The target is the probable malonic semialdehyde reductase RutE: MNEAVSPGALSTLFTDARTHNGWRETPVSDETLRELYALMKWGPTSANCSPARIVFIRTAEGKERLRPALSSGNLQKTLTAPVTAIVAWDSEFYERLPQLFPHGDARSWFTSSPQLAEETAFRNSSMQAAYLIIACRALGLDTGPMSGFDRQHVDDAFFAGSTLKSNLLINIGYGDSSKLFARLPRLSFEEACGLL

The starting binder is a nanobody (VHH): DVQLVESGGGLVQAGGSLRLSCAASGFTFSDYYMYWGRQAPGKGREWVSGINGDATRIAYASSVKGRFTISRDNAKNTLYLQMNNLKPEDTALYYCARAGYDKGTGYFRDYWGQGTQVTVSS

Structure prediction before any mutation:
Amino acid sequence: MNEAVSPGALSTLFTDARTHNGWRETPVSDETLRELYALMKWGPTSANCSPARIVFIRTAEGKERLRPALSSGNLQKTLTAPVTAIVAWDSEFYERLPQLFPHGDARSWFTSSPQLAEETAFRNSSMQAAYLIIACRALGLDTGPMSGFDRQHVDDAFFAGSTLKSNLLINIGYGDSSKLFARLPRLSFEEACGLL
Amino acid sequence: DVQLVESGGGLVQAGGSLRLSCAASGFTFSDYYMYWGRQAPGKGREWVSGINGDATRIAYASSVKGRFTISRDNAKNTLYLQMNNLKPEDTALYYCARAGYDKGTGYFRDYWGQGTQVTVSS
């Protein structure tokens, strides 16, 4: 029998949480990054496929390496964030399925259909990225996810010679609330959902 | 084994030029993004410039843009850095690096050379 999380936890994870664009100088430790992965890895993926591969950039050297790929609107907030995660997917994630899903020959589902493999990798790495955001919030961190960057440049600079392709960037740190934008509206239940 | 051996460093007056070379072996050079970094005494490492395998994507740190030119010769497995209009603040140990993710081992792993010293006097 599961109990609902506290109202305070719901506010932290969802109703009070914001996307941040400015950061306090408080660092994020490597131990915290390991805790984030330890939480997010329990997020569900189809056939336990787990296609996400993550680089946590937390040094000035790493940030300068990333900088040429950033759109102008994302430049300052990314360079000032304590950590920027590159969330990539492995386009050959299925090579790990004998380890991750040892039931039948799941690898062959994807070697026989490149389109299914790509859809699966993109969909499930996006789900894993959402779990990373929630895990950050659960540990008292703020995030700023972004898609405004040159994906080819990131793939060249960080993933050359590999099967990895970037999905999105996520800034991670302790937000400066003075830099928040106004909260935008959401669709109503009746606009986004149906009951059958 | 991946090996990266830098050369071409030395003492130069401010405003002068140097050309650094990095000889690479132990991997398919043309498949990899390569970069130069530097480290001045008492300071953290600094990324300087990078270039992709076919040299179609090149980027520079703001501190060196317009003065430094990265290039590669894939037939000779060699990375270059032409440094012009050198300044005392460019004094550092310069190292070349191979970027990448090793799918075989599953590790995010850059490889670095030992570096070559560049000293710019006023």

The site on RutE includes a charged helical stretch from Glu61 to Pro68 and another helix from Gln152 to Phe158, followed by a loop from Phe159 to Thr163. Target Val55, Phe159 and Leu164 offer a hydrophobic patch, while Asp90 and Glu92 supply negative charge. Residues are numbered sequentially along each chain, not by an antibody scheme. All structures and binding effects described here are computed, not measured.

## Design 1: Asp31Thr

Asp31Thr, in the binder's CDR1 loop, leaves predicted binding essentially unchanged. Both side chains only graze target Ala160 and Gly161, so the charge at this peripheral position seems to matter little. The starting design remains the current lead.

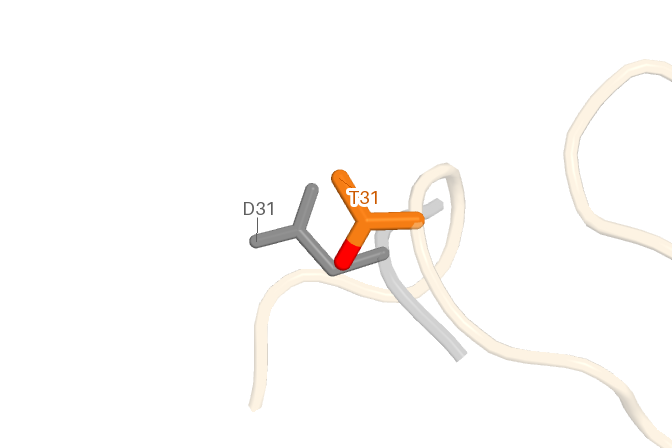
Asp31Thr is shown with the old side chain gray and the new one orange; target residues, blue in other close-ups, are too distant to appear. The close-ups each come from a single predicted structure, whose polar contacts are dashed; the text goes by what most predictions agree on, which may be fewer bonds.

## Design 2: Tyr33Trp

With Tyr33Trp in CDR1, computed binding goes down. The tyrosine rests against target Asp156 and Ala157, whereas the tryptophan cannot be placed reliably. Its larger ring may fit poorly against this helix, and Tyr33 stays.

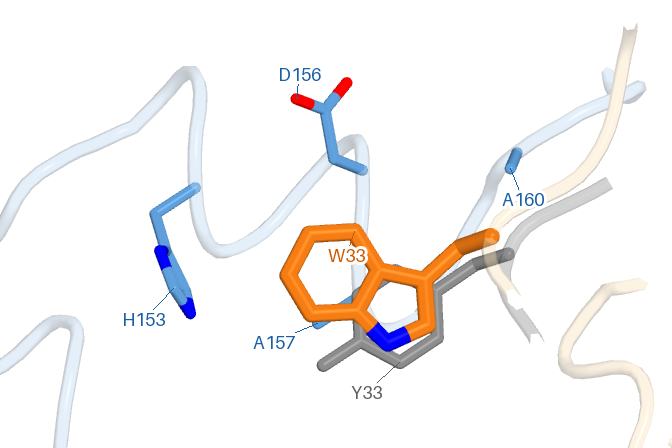
Tyr33Trp is shown beside target His153, Asp156, Ala157 and Ala160.

## Design 3: Asp110Tyr

Asp110Tyr, in CDR3, makes predicted binding much weaker. The aspartate forms a salt bridge with target Arg65; the neutral, bulkier tyrosine has no well-defined position. Losing the charge pair probably explains much of the drop, and the edit is discarded.

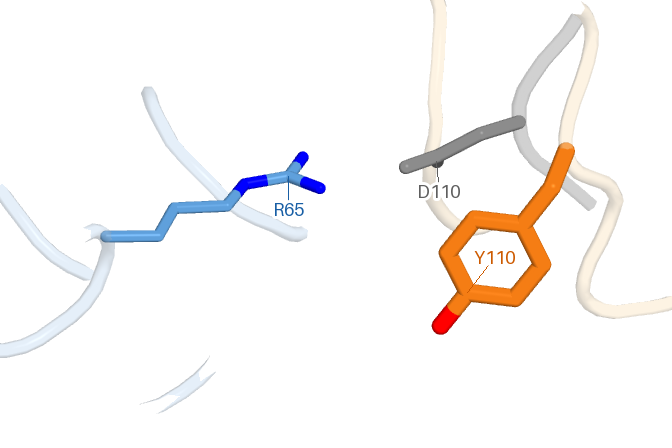
Asp110Tyr is shown with target Arg65.

## Design 4: Arg57Leu

The design carrying Arg57Leu in CDR2 is predicted to bind more weakly. The arginine makes salt bridges with target Asp150 and Asp156 and lies against Gln152. Leucine cannot pair with these acids and finds no clear placement that might compensate. The current lead is unchanged.

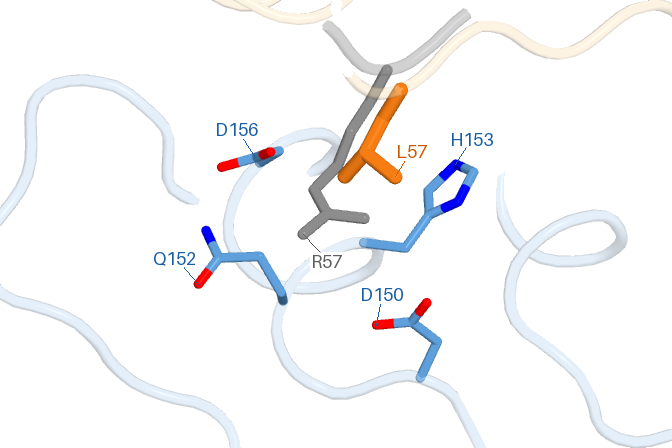
Arg57Leu appears with target Asp150, Gln152, His153 and Asp156.

## Design 5: Phe108Trp

With Phe108Trp in CDR3, the modelled interface deteriorates. The phenylalanine contacts target Arg53, Ile54, Val55, Phe159 and Leu164, while the tryptophan lies against Arg65, Phe158 and Phe159. This shift away from the strands suggests that the larger ring does not fit the original space. The edit is dropped.

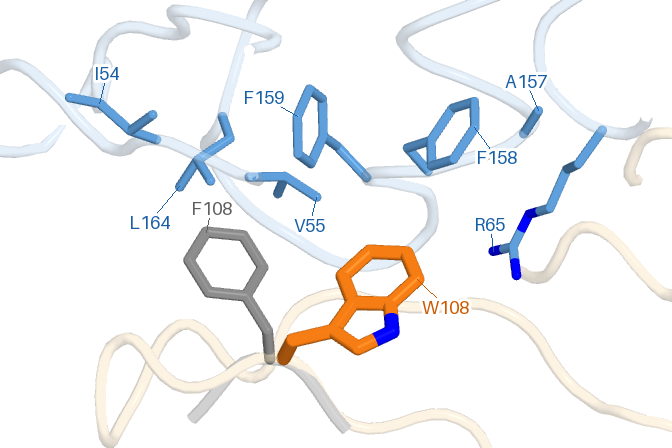
Phe108Trp is shown among target Ile54, Val55, Arg65, Phe158, Phe159 and Leu164.

## Design 6: Phe108Val

With Phe108Val at the same position, computed binding goes up. Of the phenylalanine's contacts, valine keeps only target Val55, but binder Tyr101 gains a contact with target Phe159. A compact hydrophobic residue may leave Tyr101 room to settle onto the patch. This design becomes the current lead.

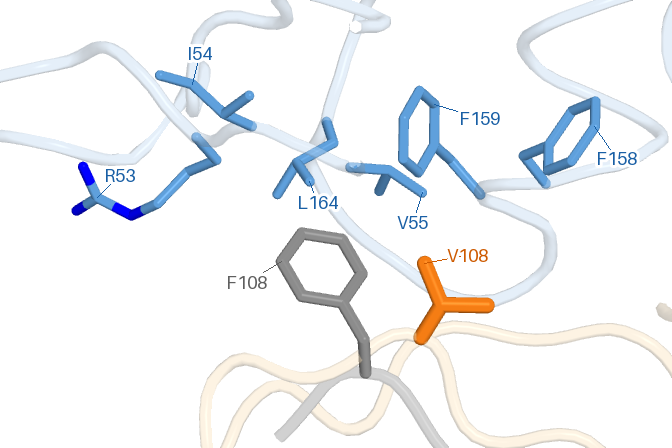
Phe108Val is shown among target Arg53, Ile54, Val55, Phe158, Phe159 and Leu164.

## Design 7: Arg57Ile

Adding Arg57Ile makes predicted binding stronger. In the current lead, this CDR2 arginine lies against target Gln152 and His153 and pairs with Asp156, though no longer with Asp150. Isoleucine gives up the salt bridge but keeps the packing, and the edit is carried forward.

Its side chain, branched close to the backbone, may suit this helix better than leucine's. However, leucine was tried with binder Phe108 still present, so shape is not the only difference.

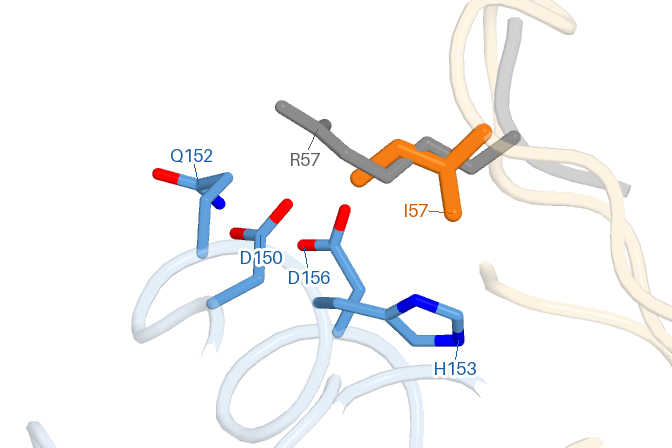
Arg57Ile appears with target Asp150, Gln152, His153 and Asp156.

## Design 8: Tyr35Arg

Tyr35Arg, in CDR1, sharply reduces predicted binding. The tyrosine lies against target Arg65 and hydrogen-bonds to it, whereas the new arginine has no settled position. Repulsion between the positive charges and loss of the ring are both plausible causes. Tyr35 is retained.

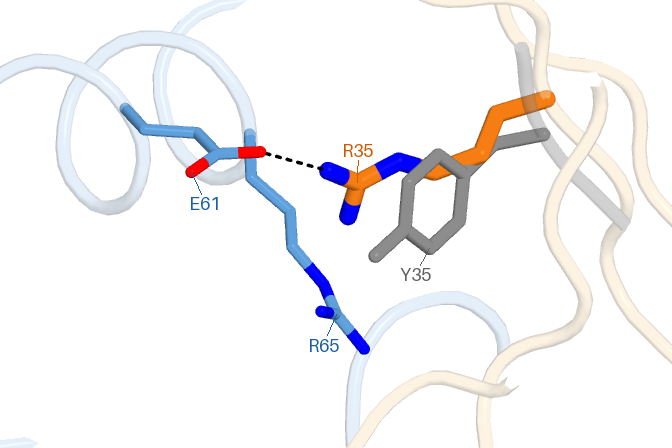
Tyr35Arg is shown beside target Glu61 and Arg65.

## Design 9: Tyr33His

The Tyr33His design is predicted to bind much more weakly. Histidine preserves the packing against target Asp156 and Ala157 and even adds a hydrogen bond to the Asp156 backbone. The contacts therefore do not explain the loss, and the edit is not kept.

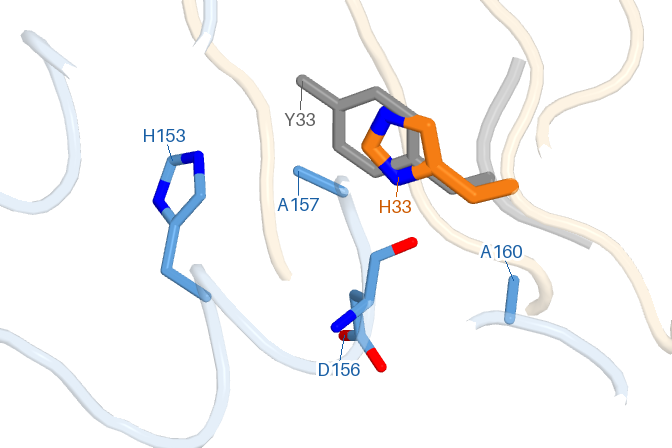
Tyr33His is shown beside target His153, Asp156, Ala157 and Ala160.

## Design 10: Gly104Asp

After Gly104Asp in CDR3, computed binding stays about level. The glycine has no persistent target contact, and the aspartate only brushes target Arg96. Although the charges are complementary, no salt bridge appears, and the current lead keeps Gly104.

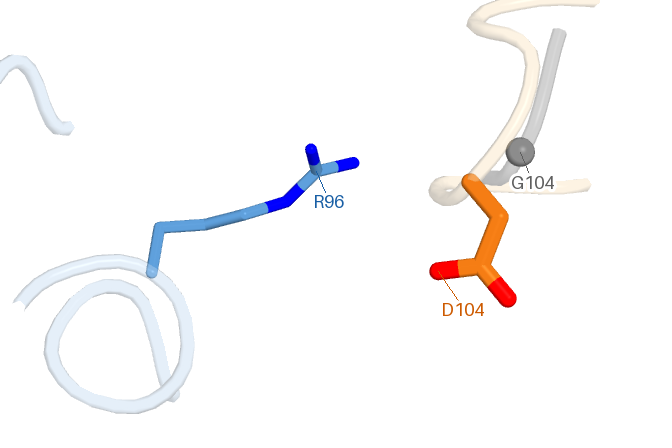
Gly104Asp is shown with target Arg96.

## Design 11: Tyr107Glu

With Tyr107Glu in CDR3, predicted binding is improved. Neither residue touches the target consistently, so direct contacts do not account for the gain. An effect on loop conformation or longer-range electrostatics is possible. Glu107 joins Val108 and Ile57 in the current lead.

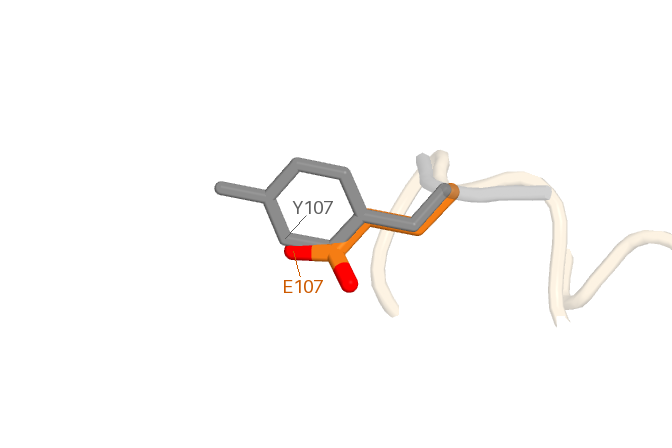
Tyr107Glu is shown with no target residue near enough to draw.

## Design 12: Val108Phe

Val108Phe restores the starting residue, and computed binding goes down. The ring keeps the contact with target Val55 and adds Phe158, while binder Lys103 gains packing against target Asp90. However, binder Tyr32 loses its contacts with target Ala160 and Gly161. Extra bulk here may shift how the neighbouring loops sit, so that local gains carry a cost elsewhere. Val108 stays.

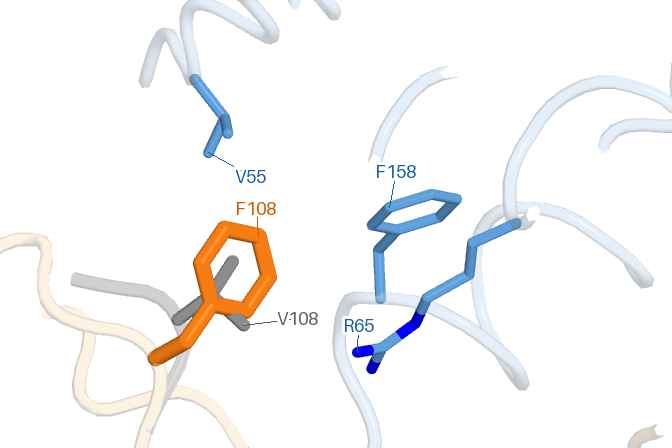
Val108Phe appears with target Val55, Arg65 and Phe158.

## Design 13: Tyr101Trp

With Tyr101Trp in CDR3, the modelled interface deteriorates markedly. The tyrosine sits against target Val55, Phe159, Ser162 and Leu164, and its backbone hydrogen-bonds to that of Ala160. Tryptophan keeps this packing and reaches target Arg53, but lacks the hydrogen bond.

Binder Tyr35 also loses its packing against target Arg65, as does binder Lys103 against target Leu164. The larger ring appears to disturb the wider interface, and the edit is dropped.

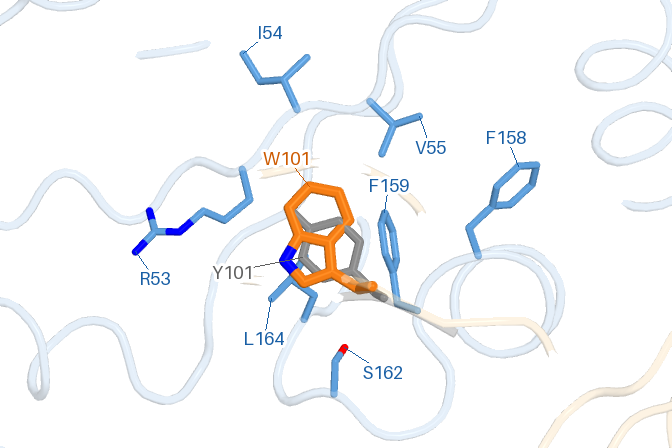
Tyr101Trp is shown among target Arg53, Val55, Phe159, Ser162 and Leu164.

## Design 14: Tyr33Glu

Tyr33Glu makes predicted binding far weaker. The ring that covers target Asp156 and Ala157 is gone, and the glutamate's placement is uncertain. A negative charge near Asp156 is probably unfavorable as well. The current lead keeps Tyr33.

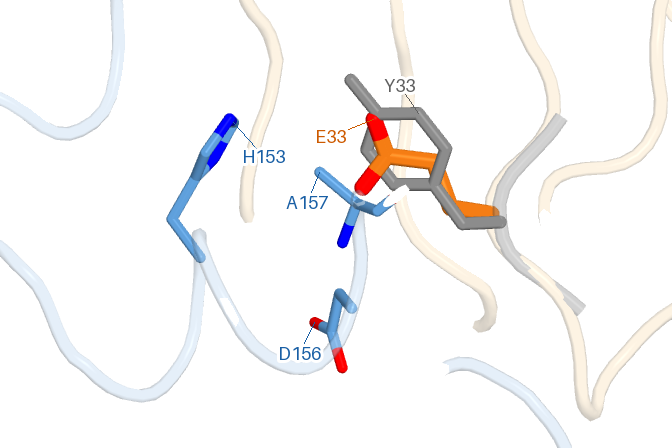
Tyr33Glu is shown beside target His153, Asp156 and Ala157.

## Design 15: Tyr35Arg

Tyr35Arg, now made in the lead containing Glu107, again sends computed binding steeply down. The tyrosine's packing against target Arg65 gives way to an arginine that cannot be positioned reliably. The same charge conflict may apply, and the edit is again discarded.

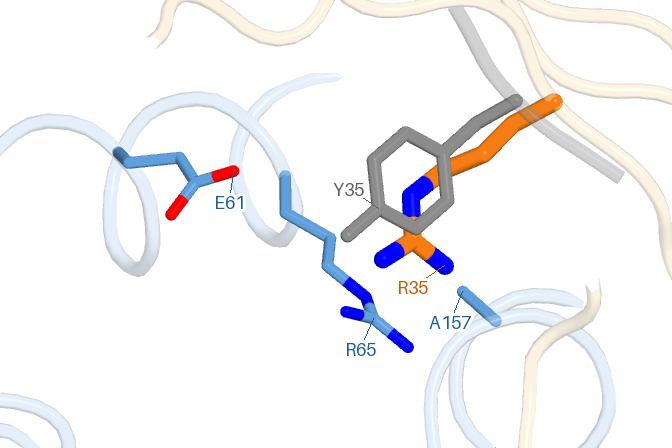
Tyr35Arg appears with target Glu61, Arg65 and Ala157.

## Design 16: Tyr35Phe

With Tyr35Phe, predicted binding is about the same. Phenylalanine lies against target Arg65 as tyrosine does, which suggests that the aromatic ring matters more than the hydroxyl. The current lead retains Tyr35.

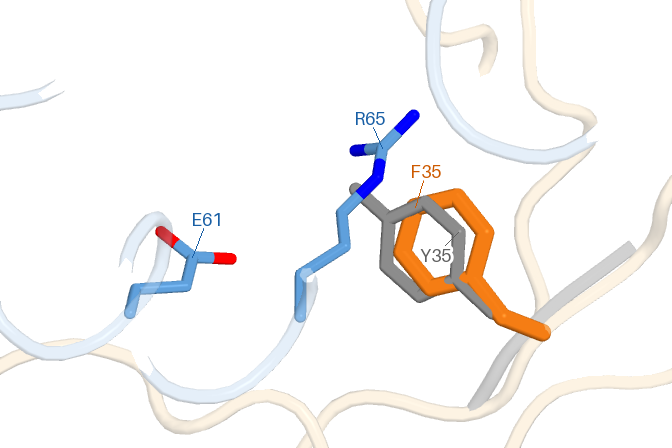
Tyr35Phe is shown beside target Glu61 and Arg65.

## The final design

The best design overall is design 11, Arg57Ile + Tyr107Glu + Phe108Val. It is predicted to bind much more tightly than the starting nanobody, and its interface is modelled with confidence.

Its sequence is: DVQLVESGGGLVQAGGSLRLSCAASGFTFSDYYMYWGRQAPGKGREWVSGINGDATIIAYASSVKGRFTISRDNAKNTLYLQMNNLKPEDTALYYCARAGYDKGTGEVRDYWGQGTQVTVSS

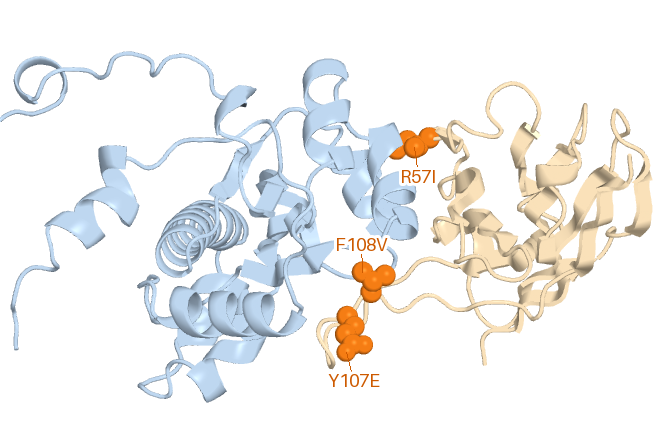
The final complex shows the target in pale blue, the binder in pale orange and the side chains that differ from the start as orange spheres.

## What the predictions favor against RutE

At the target's hydrophobic patch, the predictions favor tyrosine at binder position 101, with its backbone bonded to target Ala160, and a compact valine at 108. Around target Arg65, they favor an aspartate at binder position 110 and an aromatic ring, tyrosine or phenylalanine, at 35. Along the target helix from Gln152 to Ala157, they favor binder Tyr33 and Ile57. Glutamate at binder position 107 is also preferred, for reasons that remain unclear.

Other contacts support the modelled interface but are untested by edits. Binder Lys103 pairs with target Asp90 and Glu92, and binder Asn52 hydrogen-bonds to target Asp156. The binder's framework residues Trp47, Tyr60 and Tyr95 engage the target's Glu61 to Pro68 stretch.

On the binder, the predictions argue against tryptophan at 101, aromatic bulk at 108, arginine at 35, tyrosine at 110, and tryptophan, histidine or glutamate at 33. Leucine at 57 is also disfavored, at least in the starting background. Additional contacts at one position are a poor guide here, and the fit of neighbouring binder residues appears to matter as well.